Designing a nanobody against a plant PABC domain

The target is the PABC domain of polyadenylate-binding protein 3 from Arabidopsis thaliana. The site is a mostly helical surface that mixes nonpolar patches with charged side chains.

Target sequence: PISKLTSSLASASPADRTRMLGEQLYPLVERHEPLHVAKVTGMLLEMDQAEILHLMESPEALKSKVSEALDVLRLSVD

Starting nanobody: EVKLVESGGGLVQPGGSLRLSCAASGFTSAIDVMGWYRQTPGKQRDLVADIFKDFFASYGDSVKGRFTISRDNTKNTVYLQMNSLKPEDTAVYYCAAIIIYGVARLYWGQGTQVTVSS

Predicted structure:
């Protein structure tokens, strides 16, 4: 549950927090963007922790944020 | 000056293996994503595999289970272990580096030829 994840995050180093959040977020992002999951997950991990946790609980918010990340990648990379 | 240097390409028989390496130098910011794309004449570059830091990898459907990407962040070097090679894997393989934060830019190597033929 989110409460156990939040407790674990509070005691983790910054690098471990990134890994822990990414491990939870990655399979959710993969459902929307299987080809670019690594890039999109990396971008989402730059957001505040509270927002990341919200995305884990809201499929519609996650879908929207994945689309935004892809748009940013296309504009910045191209 | 930014540079990506690929190595390890060559000619190999079907069923064989190759290991590609790409070393990045001259980057002043941390490289967020490194990866490999491949291209055959007349077609777009296709993602083969990429990896965020050394945590999360993605693979193209046609290479899943046969190729493994890995990265040594301390050396800014990315590797592609290619096993069970098939003729359709023949292509020029390009190393790519992406800096997502700050000035988001995609950088390419010059490419290395991989030819799978009997």
């Amino acid at each position: 549950p989110i409460s156990k994840l939040t407790s674990s995050l509070a005691s983790a180093s910054p690098a471990d927090r990134t890994r822990m959040l990414g491990e939870q977020l990655y399979p959710l992002v993969e459902r929307h963007e299987p080809l670019h999951v690594a890039k999109v997950t990396g971008m989402l991990l730059e957001m505040d922790q509270a927002e990341i946790l919200h995305l884990m609980e809201s499929p519609e918010a996650l879908k929207s944020k994945v689309s935004e990340a892809l748009d940013v990648l296309r504009l910045s990379v191209d | 000056e930014v540079k990506l240097v690929e190595s390890g390409g060559g000619l190999v028989q079907p069923g064989g293996s190759l290991r590609l390496s790409c070393a990045a130098s001259g980057f002043t910011s941390a490289i967020d994503v490194m990866g490999w794309y491949r291209q055959t004449p007349g077609k777009q570059r296709d993602l083969v595999a990429d990896i965020f830091k050394d945590f999360f990898a993605s693979y193209g459907d046609s290479v899943k289970g046969r190729f493994t990407i890995s990265r040594d962040n301390t050396k800014n070097t990315v590797y592609l272990q290619m096993n069970s090679l098939k003729p359709e894997d023949t292509a020029v393989y390009y190393c790519a580096a992406i800096i997502i934060y700050g000035v988001a830019r995609l950088y390419w190597g010059q490419g290395t030829q991989v030819t799978v033929s009997s």

Numbering runs sequentially along each chain, not by an antibody scheme. The site includes target helix residues Arg19, Gly22, Glu23, Tyr26, Lys39, Gly42, Met43 and Val72, and loop residues Leu35 and His36. All structures and binding effects here are computed, not measured. Each trial edits the best design so far, called the reference, and is compared with it.

1. Is the Phe55Asp variant a weaker or stronger partner for the target? Weaker, the prediction suggests. In the reference, binder Phe55 in CDR2 rests against target Arg19. Aspartate might seem a natural match for arginine, but the variant cannot be placed reliably on the target, so the ring's broad surface may matter more than an opposite charge.

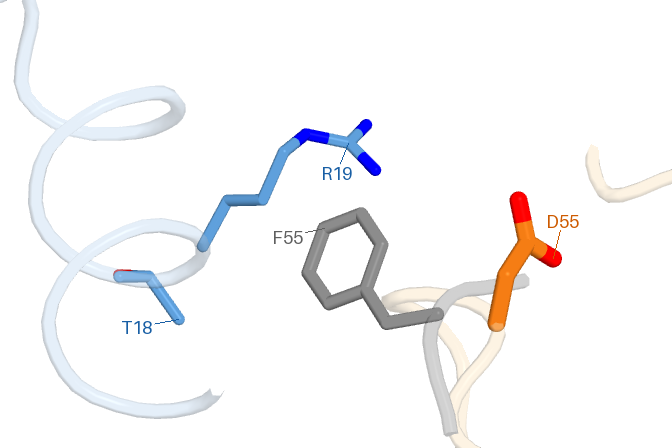
Phe55Asp is overlaid on the reference pose, with the old side chain gray, the new one orange and target Thr18 and Arg19 blue. Here and below, any dashes link polar atoms that lie close in one sampled model; the text goes by what most predictions agree on, which may be fewer bonds.

2. Does Phe56Leu, also in CDR2, weaken the interaction between binder and target? No, the predicted interaction tightens. Phenylalanine touches target Gly22, Glu23, Tyr26 and Thr41, and leucine keeps all but Glu23. Binder Phe55 now reaches that glutamate, while binder Asp54 gains a salt bridge to target Arg19. The smaller side chain perhaps lets the loop settle better. Leu56 enters the reference.

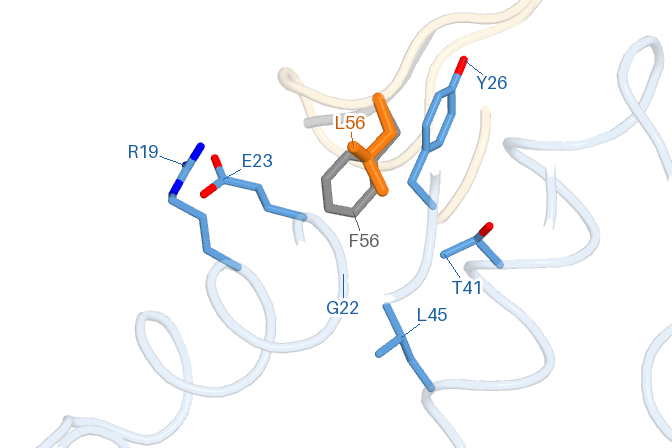
Phe56Leu is shown with target Arg19, Gly22, Glu23, Tyr26 and Thr41.

3. Can you tell whether Leu56Tyr gives the target a stronger partner than the reference? It gives a far weaker one, as modelled. Leucine's fit against target Gly22, Tyr26 and Thr41 gives way to an uncertain binding arrangement. Glycine leaves the helix backbone exposed, and a long, hydroxyl-tipped ring may suit that surface poorly.

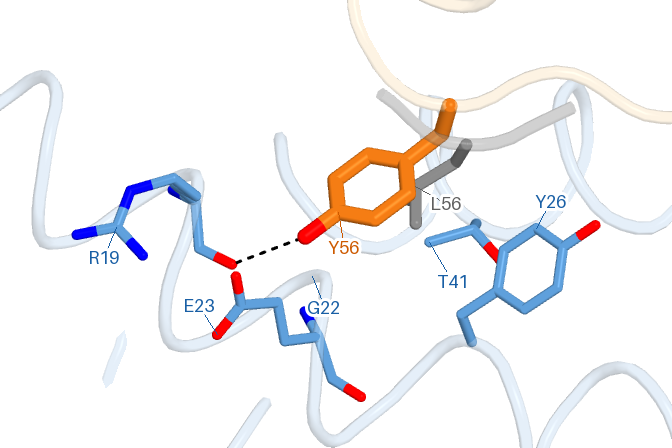
Leu56Tyr appears beside target Gly22, Tyr26 and Thr41.

4. Is the Asp50Gln variant a weaker or stronger partner? Much weaker, by prediction. Binder Asp50, in CDR2, forms a salt bridge with target Lys39. Glutamine can make hydrogen bonds but has no negative charge, which may be why no dependable complex emerges.

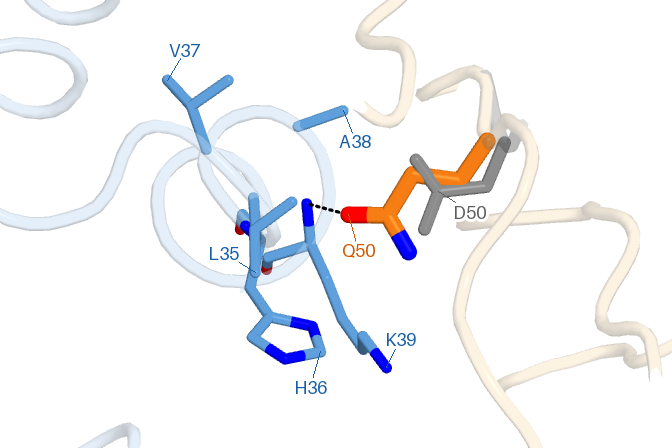
Asp50Gln is shown near target Leu35, Ala38 and Lys39.

5. Does Phe55Lys weaken the interaction? Yes, it is predicted to weaken it greatly. The reference's ring lies against target Arg19 and Glu23, whereas the lysine variant finds no convincing position. Lysine could in principle pair with the glutamate, but it lacks a flat face and may be repelled by the arginine.

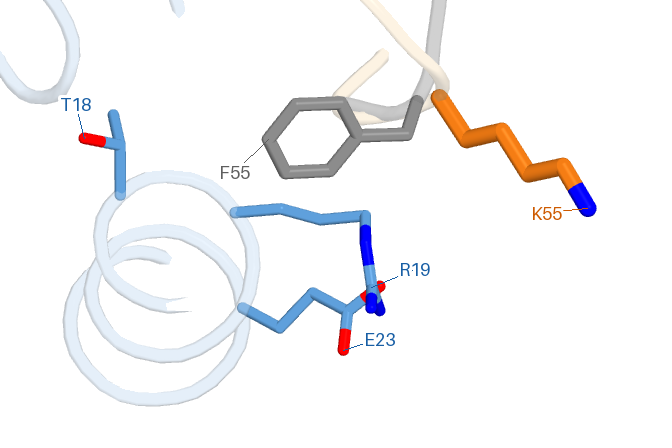
Phe55Lys is drawn with target Thr18, Arg19 and Glu23.

6. Would you expect Ala57Gly, in CDR2, to give the target a stronger partner? The computed partner is weaker. Either residue makes a backbone hydrogen bond to target Tyr26. Nearby, binder Leu56 gains contact with target Glu23, while binder Phe52 loses target Ala38. Glycine may loosen the loop, though these contacts do not settle the cause.

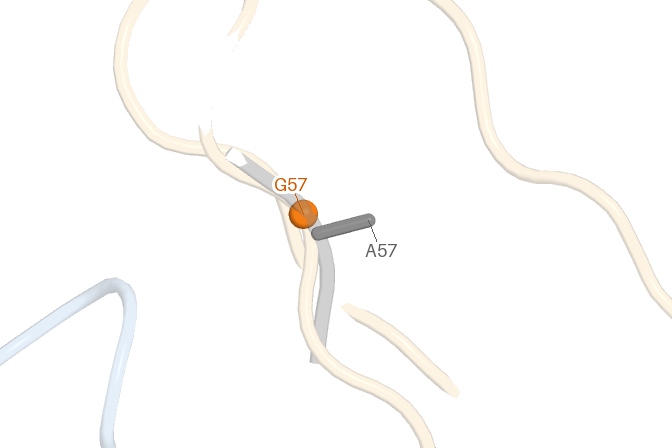
Ala57Gly is shown with no target residue close enough to draw.

7. Is the Asp50Trp variant weaker or stronger? Far weaker, the modelling indicates. A bulky, neutral ring replaces the binder's salt-bridge partner for target Lys39, and the binder's placement becomes doubtful. Crowding may contribute, but lost charge is what this edit shares with Asp50Gln.

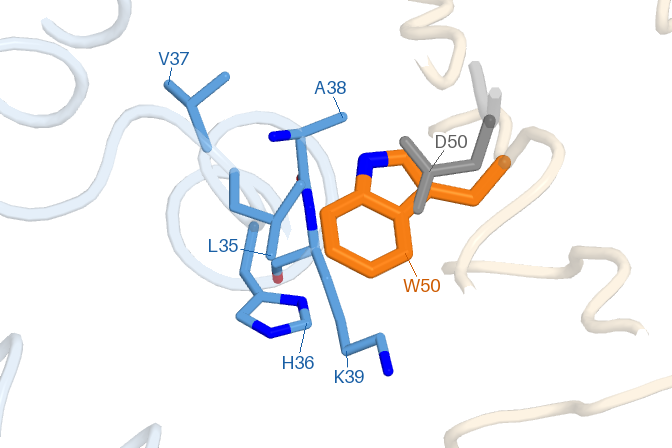
Asp50Trp appears with target Leu35, His36, Ala38 and Lys39.

8. Does Ala104Val, in CDR3, weaken the interaction? No, binding is predicted to strengthen. Alanine makes a backbone hydrogen bond to target Ser76, whereas valine nestles against target Met43, Val72 and Ser76. Its branched side chain probably covers a largely nonpolar patch beyond alanine's reach. Val104 is carried forward.

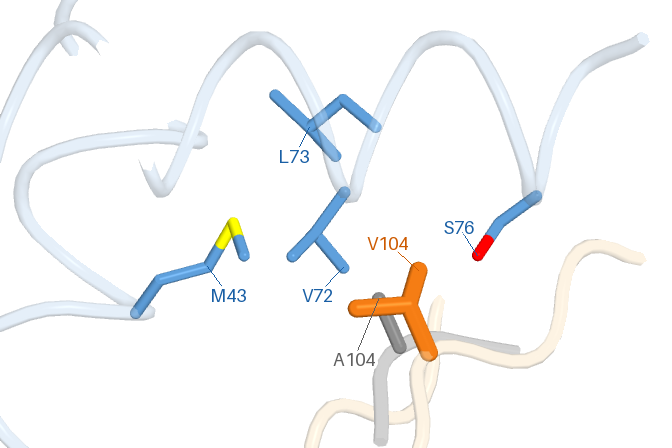
Ala104Val is shown among target Met43, Val72, Leu73 and Ser76.

9. Do Leu56Tyr and Ser58Arg together give the target a stronger partner? No, a much weaker one is predicted. In the reference, binder Leu56 meets target Gly22, Tyr26 and Thr41, and its CDR2 neighbour Ser58 hydrogen-bonds to the backbone of target Ala38. With both enlarged, no trustworthy arrangement appears. Tyrosine alone is already costly in trial 3, so arginine's share is unknown.

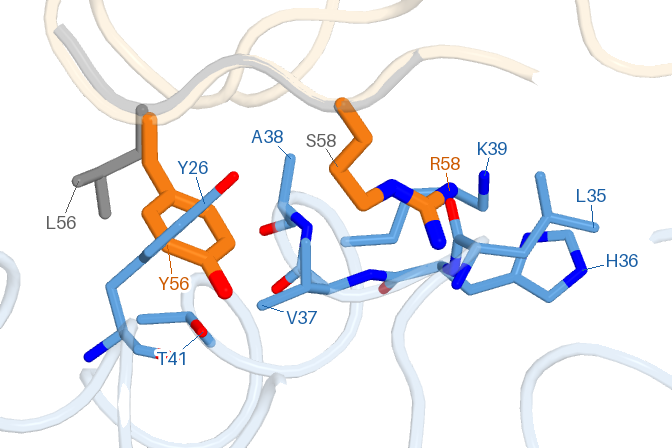
Leu56Tyr and Ser58Arg are overlaid on the reference pose near target Tyr26, Leu35, Ala38 and Thr41.

10. Is the Phe52His variant a weaker or stronger partner? Much weaker, it appears from the prediction. Binder Phe52, in CDR2, lies over target Thr18, Gly42 and Leu45, while the variant has no well-defined seat. Histidine keeps a ring, but a smaller, more polar one, which probably covers this patch less well.

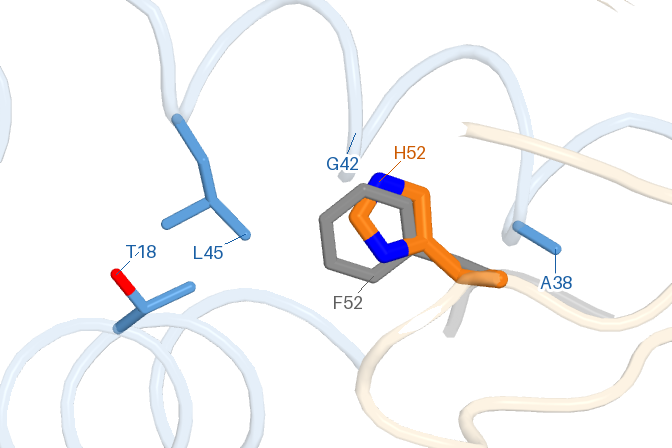
Phe52His is laid onto the reference pose beside target Thr18, Gly42 and Leu45.

11. Does Val104Gly weaken the interaction? Yes, the modelled interaction weakens. Valine touches target Met43, Val72 and Ser76, but glycine holds no lasting contact. Although binder Phe55 gains target Gly22, binder Tyr37 loses its hydrogen bond to target Lys39, and binder Phe52 and Ile100 lose target Thr18 and Glu46, respectively. Valine outperforms both alanine and glycine, suggesting that nonpolar bulk helps here.

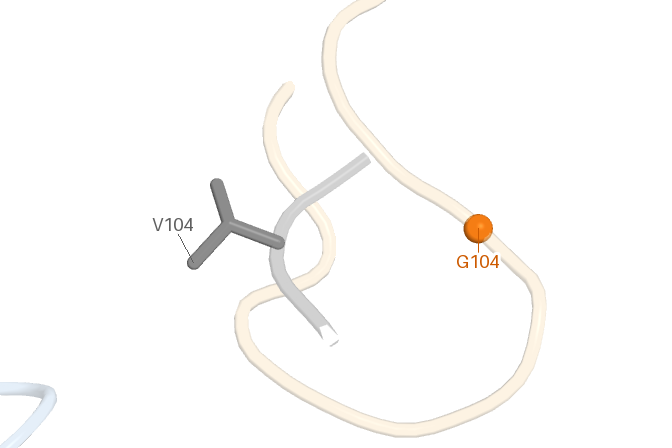
Val104Gly is shown with the old binder laid onto the new pose and no target residue near enough to draw.

12. Could Phe52Ser give the target a stronger partner than the reference? No, the prediction is a far weaker one. The ring's contacts with target Thr18, Gly42 and Leu45 give way to an unresolved binding mode. Serine is small and polar, so this result, like histidine's, points to a need for a large hydrophobic surface.

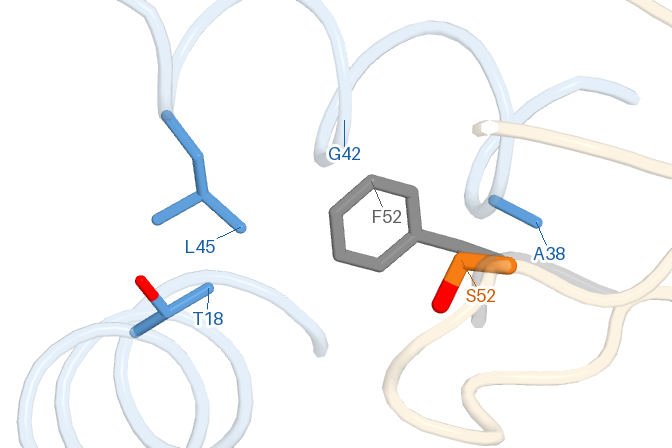
Phe52Ser is overlaid on the reference pose with target Thr18, Ala38, Gly42 and Leu45.

13. Is the Phe55Glu variant weaker or stronger? Far weaker, as computed. Without the ring that leans on target Arg19 and Glu23, the binder cannot be positioned with confidence. Target Glu23 may repel the new acid, but since both signs of charge fare badly here, lost packing is the simpler inference.

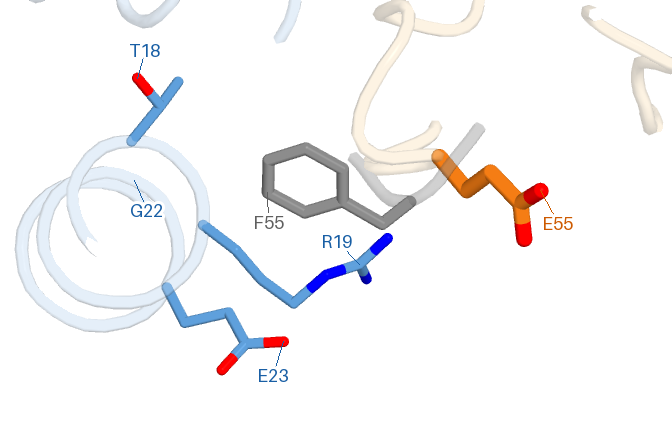
Phe55Glu is laid onto the reference pose near target Arg19, Gly22 and Glu23.

14. Does combining Asp50Ile with Ser58Gln weaken the interaction? Yes, predicted binding falls sharply. The edits replace the side chains that pair with target Lys39 and hydrogen-bond to the backbone of target Ala38, and no reliable complex results. Lost charge fits the earlier trials at binder position 50, but the effect of Ser58Gln cannot be separated.

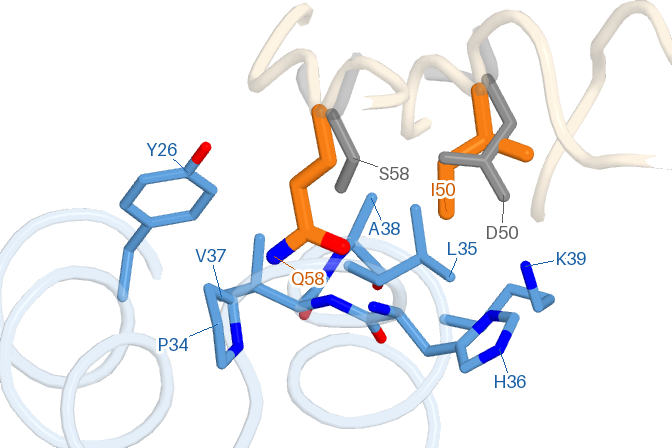
Asp50Ile and Ser58Gln are overlaid on the reference pose beside target Tyr26, Leu35, Ala38 and Lys39.

15. Do Ile98Leu and Tyr101Lys, both in CDR3, give the target a stronger partner? Yes, a stronger one is predicted. Leucine keeps isoleucine's contact with target Lys39 and adds the nonpolar target Leu73. Lysine only grazes the oppositely charged target Glu46, whereas tyrosine has no persistent contact. Binder Leu56 gains target Glu23, while binder Val104 and Leu106 lose target Ser76 and Val77, respectively. Neither edit can take sole credit, and both join the reference.

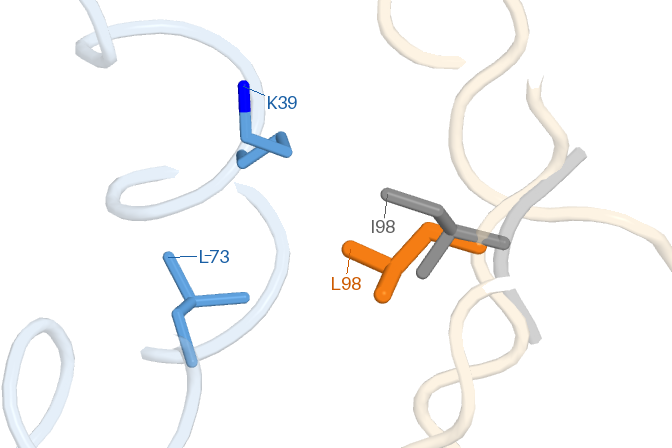
Ile98Leu is shown with target Lys39 and Leu73.

16. Is the Leu98Phe variant a weaker or stronger partner? Weaker, by prediction. Both side chains touch target Lys39 and Leu73. Binder Val104 regains target Ser76, but Leu47 in the binder's framework loses target His36. The larger ring may shift the binder, although the contacts offer no clear explanation.

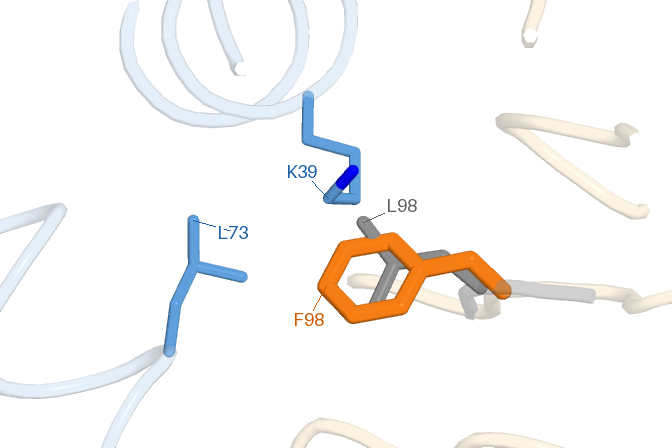
Leu98Phe is drawn beside target Lys39 and Leu73.

17. Does Leu56Tyr weaken the interaction in the present reference? Yes, it greatly weakens modelled binding. Tyrosine keeps leucine's contacts with target Gly22, Glu23 and Tyr26, adds target Arg19, and hydrogen-bonds to the target backbone at Arg19 and Glu23. However, binder Phe55 loses target Glu23, and binder Ser58 loses its hydrogen bond to the backbone of target Leu35. Accommodating the ring may cost its neighbours more than the new contacts repay.

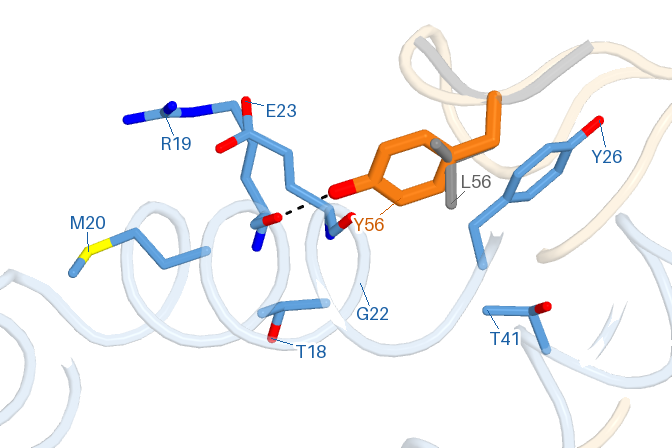
Leu56Tyr appears among target Arg19, Gly22, Glu23 and Tyr26.

18. Would Phe55Leu with Leu56Gln give the target a stronger partner? No, a far weaker one, as computed. The reference pair covers target Arg19, Gly22, Glu23 and Tyr26, while the variant's placement is uncertain. Shrinking one side chain and making the other polar probably erodes that packing, but either edit could be responsible.

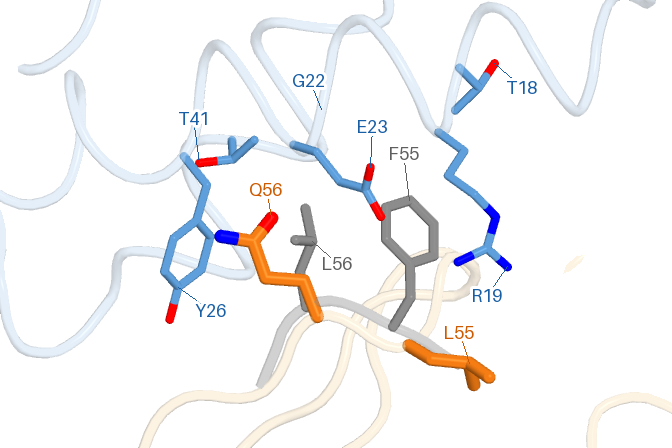
Phe55Leu and Leu56Gln are overlaid on the reference pose near target Arg19, Gly22, Glu23 and Tyr26.

The best design overall comes from trial 15 and carries Phe56Leu, Ile98Leu, Tyr101Lys and Ala104Val. It is predicted to bind far better than the start, with moderate confidence in the modelled interface.

Final nanobody: EVKLVESGGGLVQPGGSLRLSCAASGFTSAIDVMGWYRQTPGKQRDLVADIFKDFLASYGDSVKGRFTISRDNTKNTVYLQMNSLKPEDTAVYYCAALIIKGVVRLYWGQGTQVTVSS

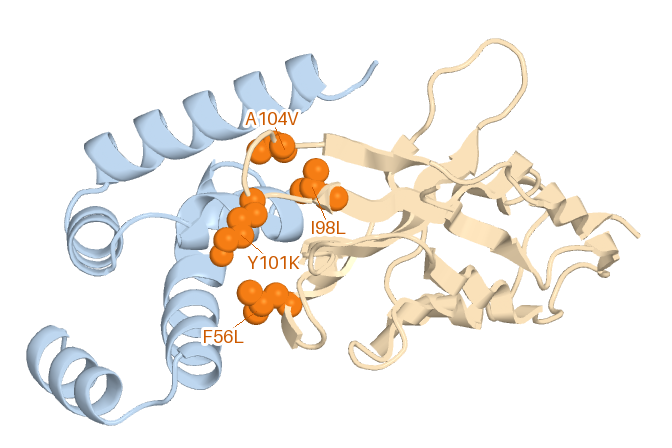
The whole final complex shows the target in pale blue, the binder in pale orange and the side chains that differ from the start as orange spheres.

What, then, does this target want from a binder? In CDR2, the predictions favor a negative charge at binder position 50, facing target Lys39, together with hydrophobic packing. They prefer phenylalanine at 52 over target Gly42 and Leu45, phenylalanine at 55 against target Arg19 and Glu23, and leucine at 56 beside target Gly22 and Tyr26. In CDR3, they favor modest aliphatic side chains: valine at 104 against target Met43 and Val72, and leucine at 98 against target Lys39 and Leu73, the latter tested only alongside binder Lys101.

On the binder, the predictions discourage removing the charge at 50, polar residues at 52, charged residues at 55, tyrosine at 56, phenylalanine at 98, and glycine at 57 or 104. They seem to favor side chains that fit while preserving their neighbours' grip over those that merely add contacts.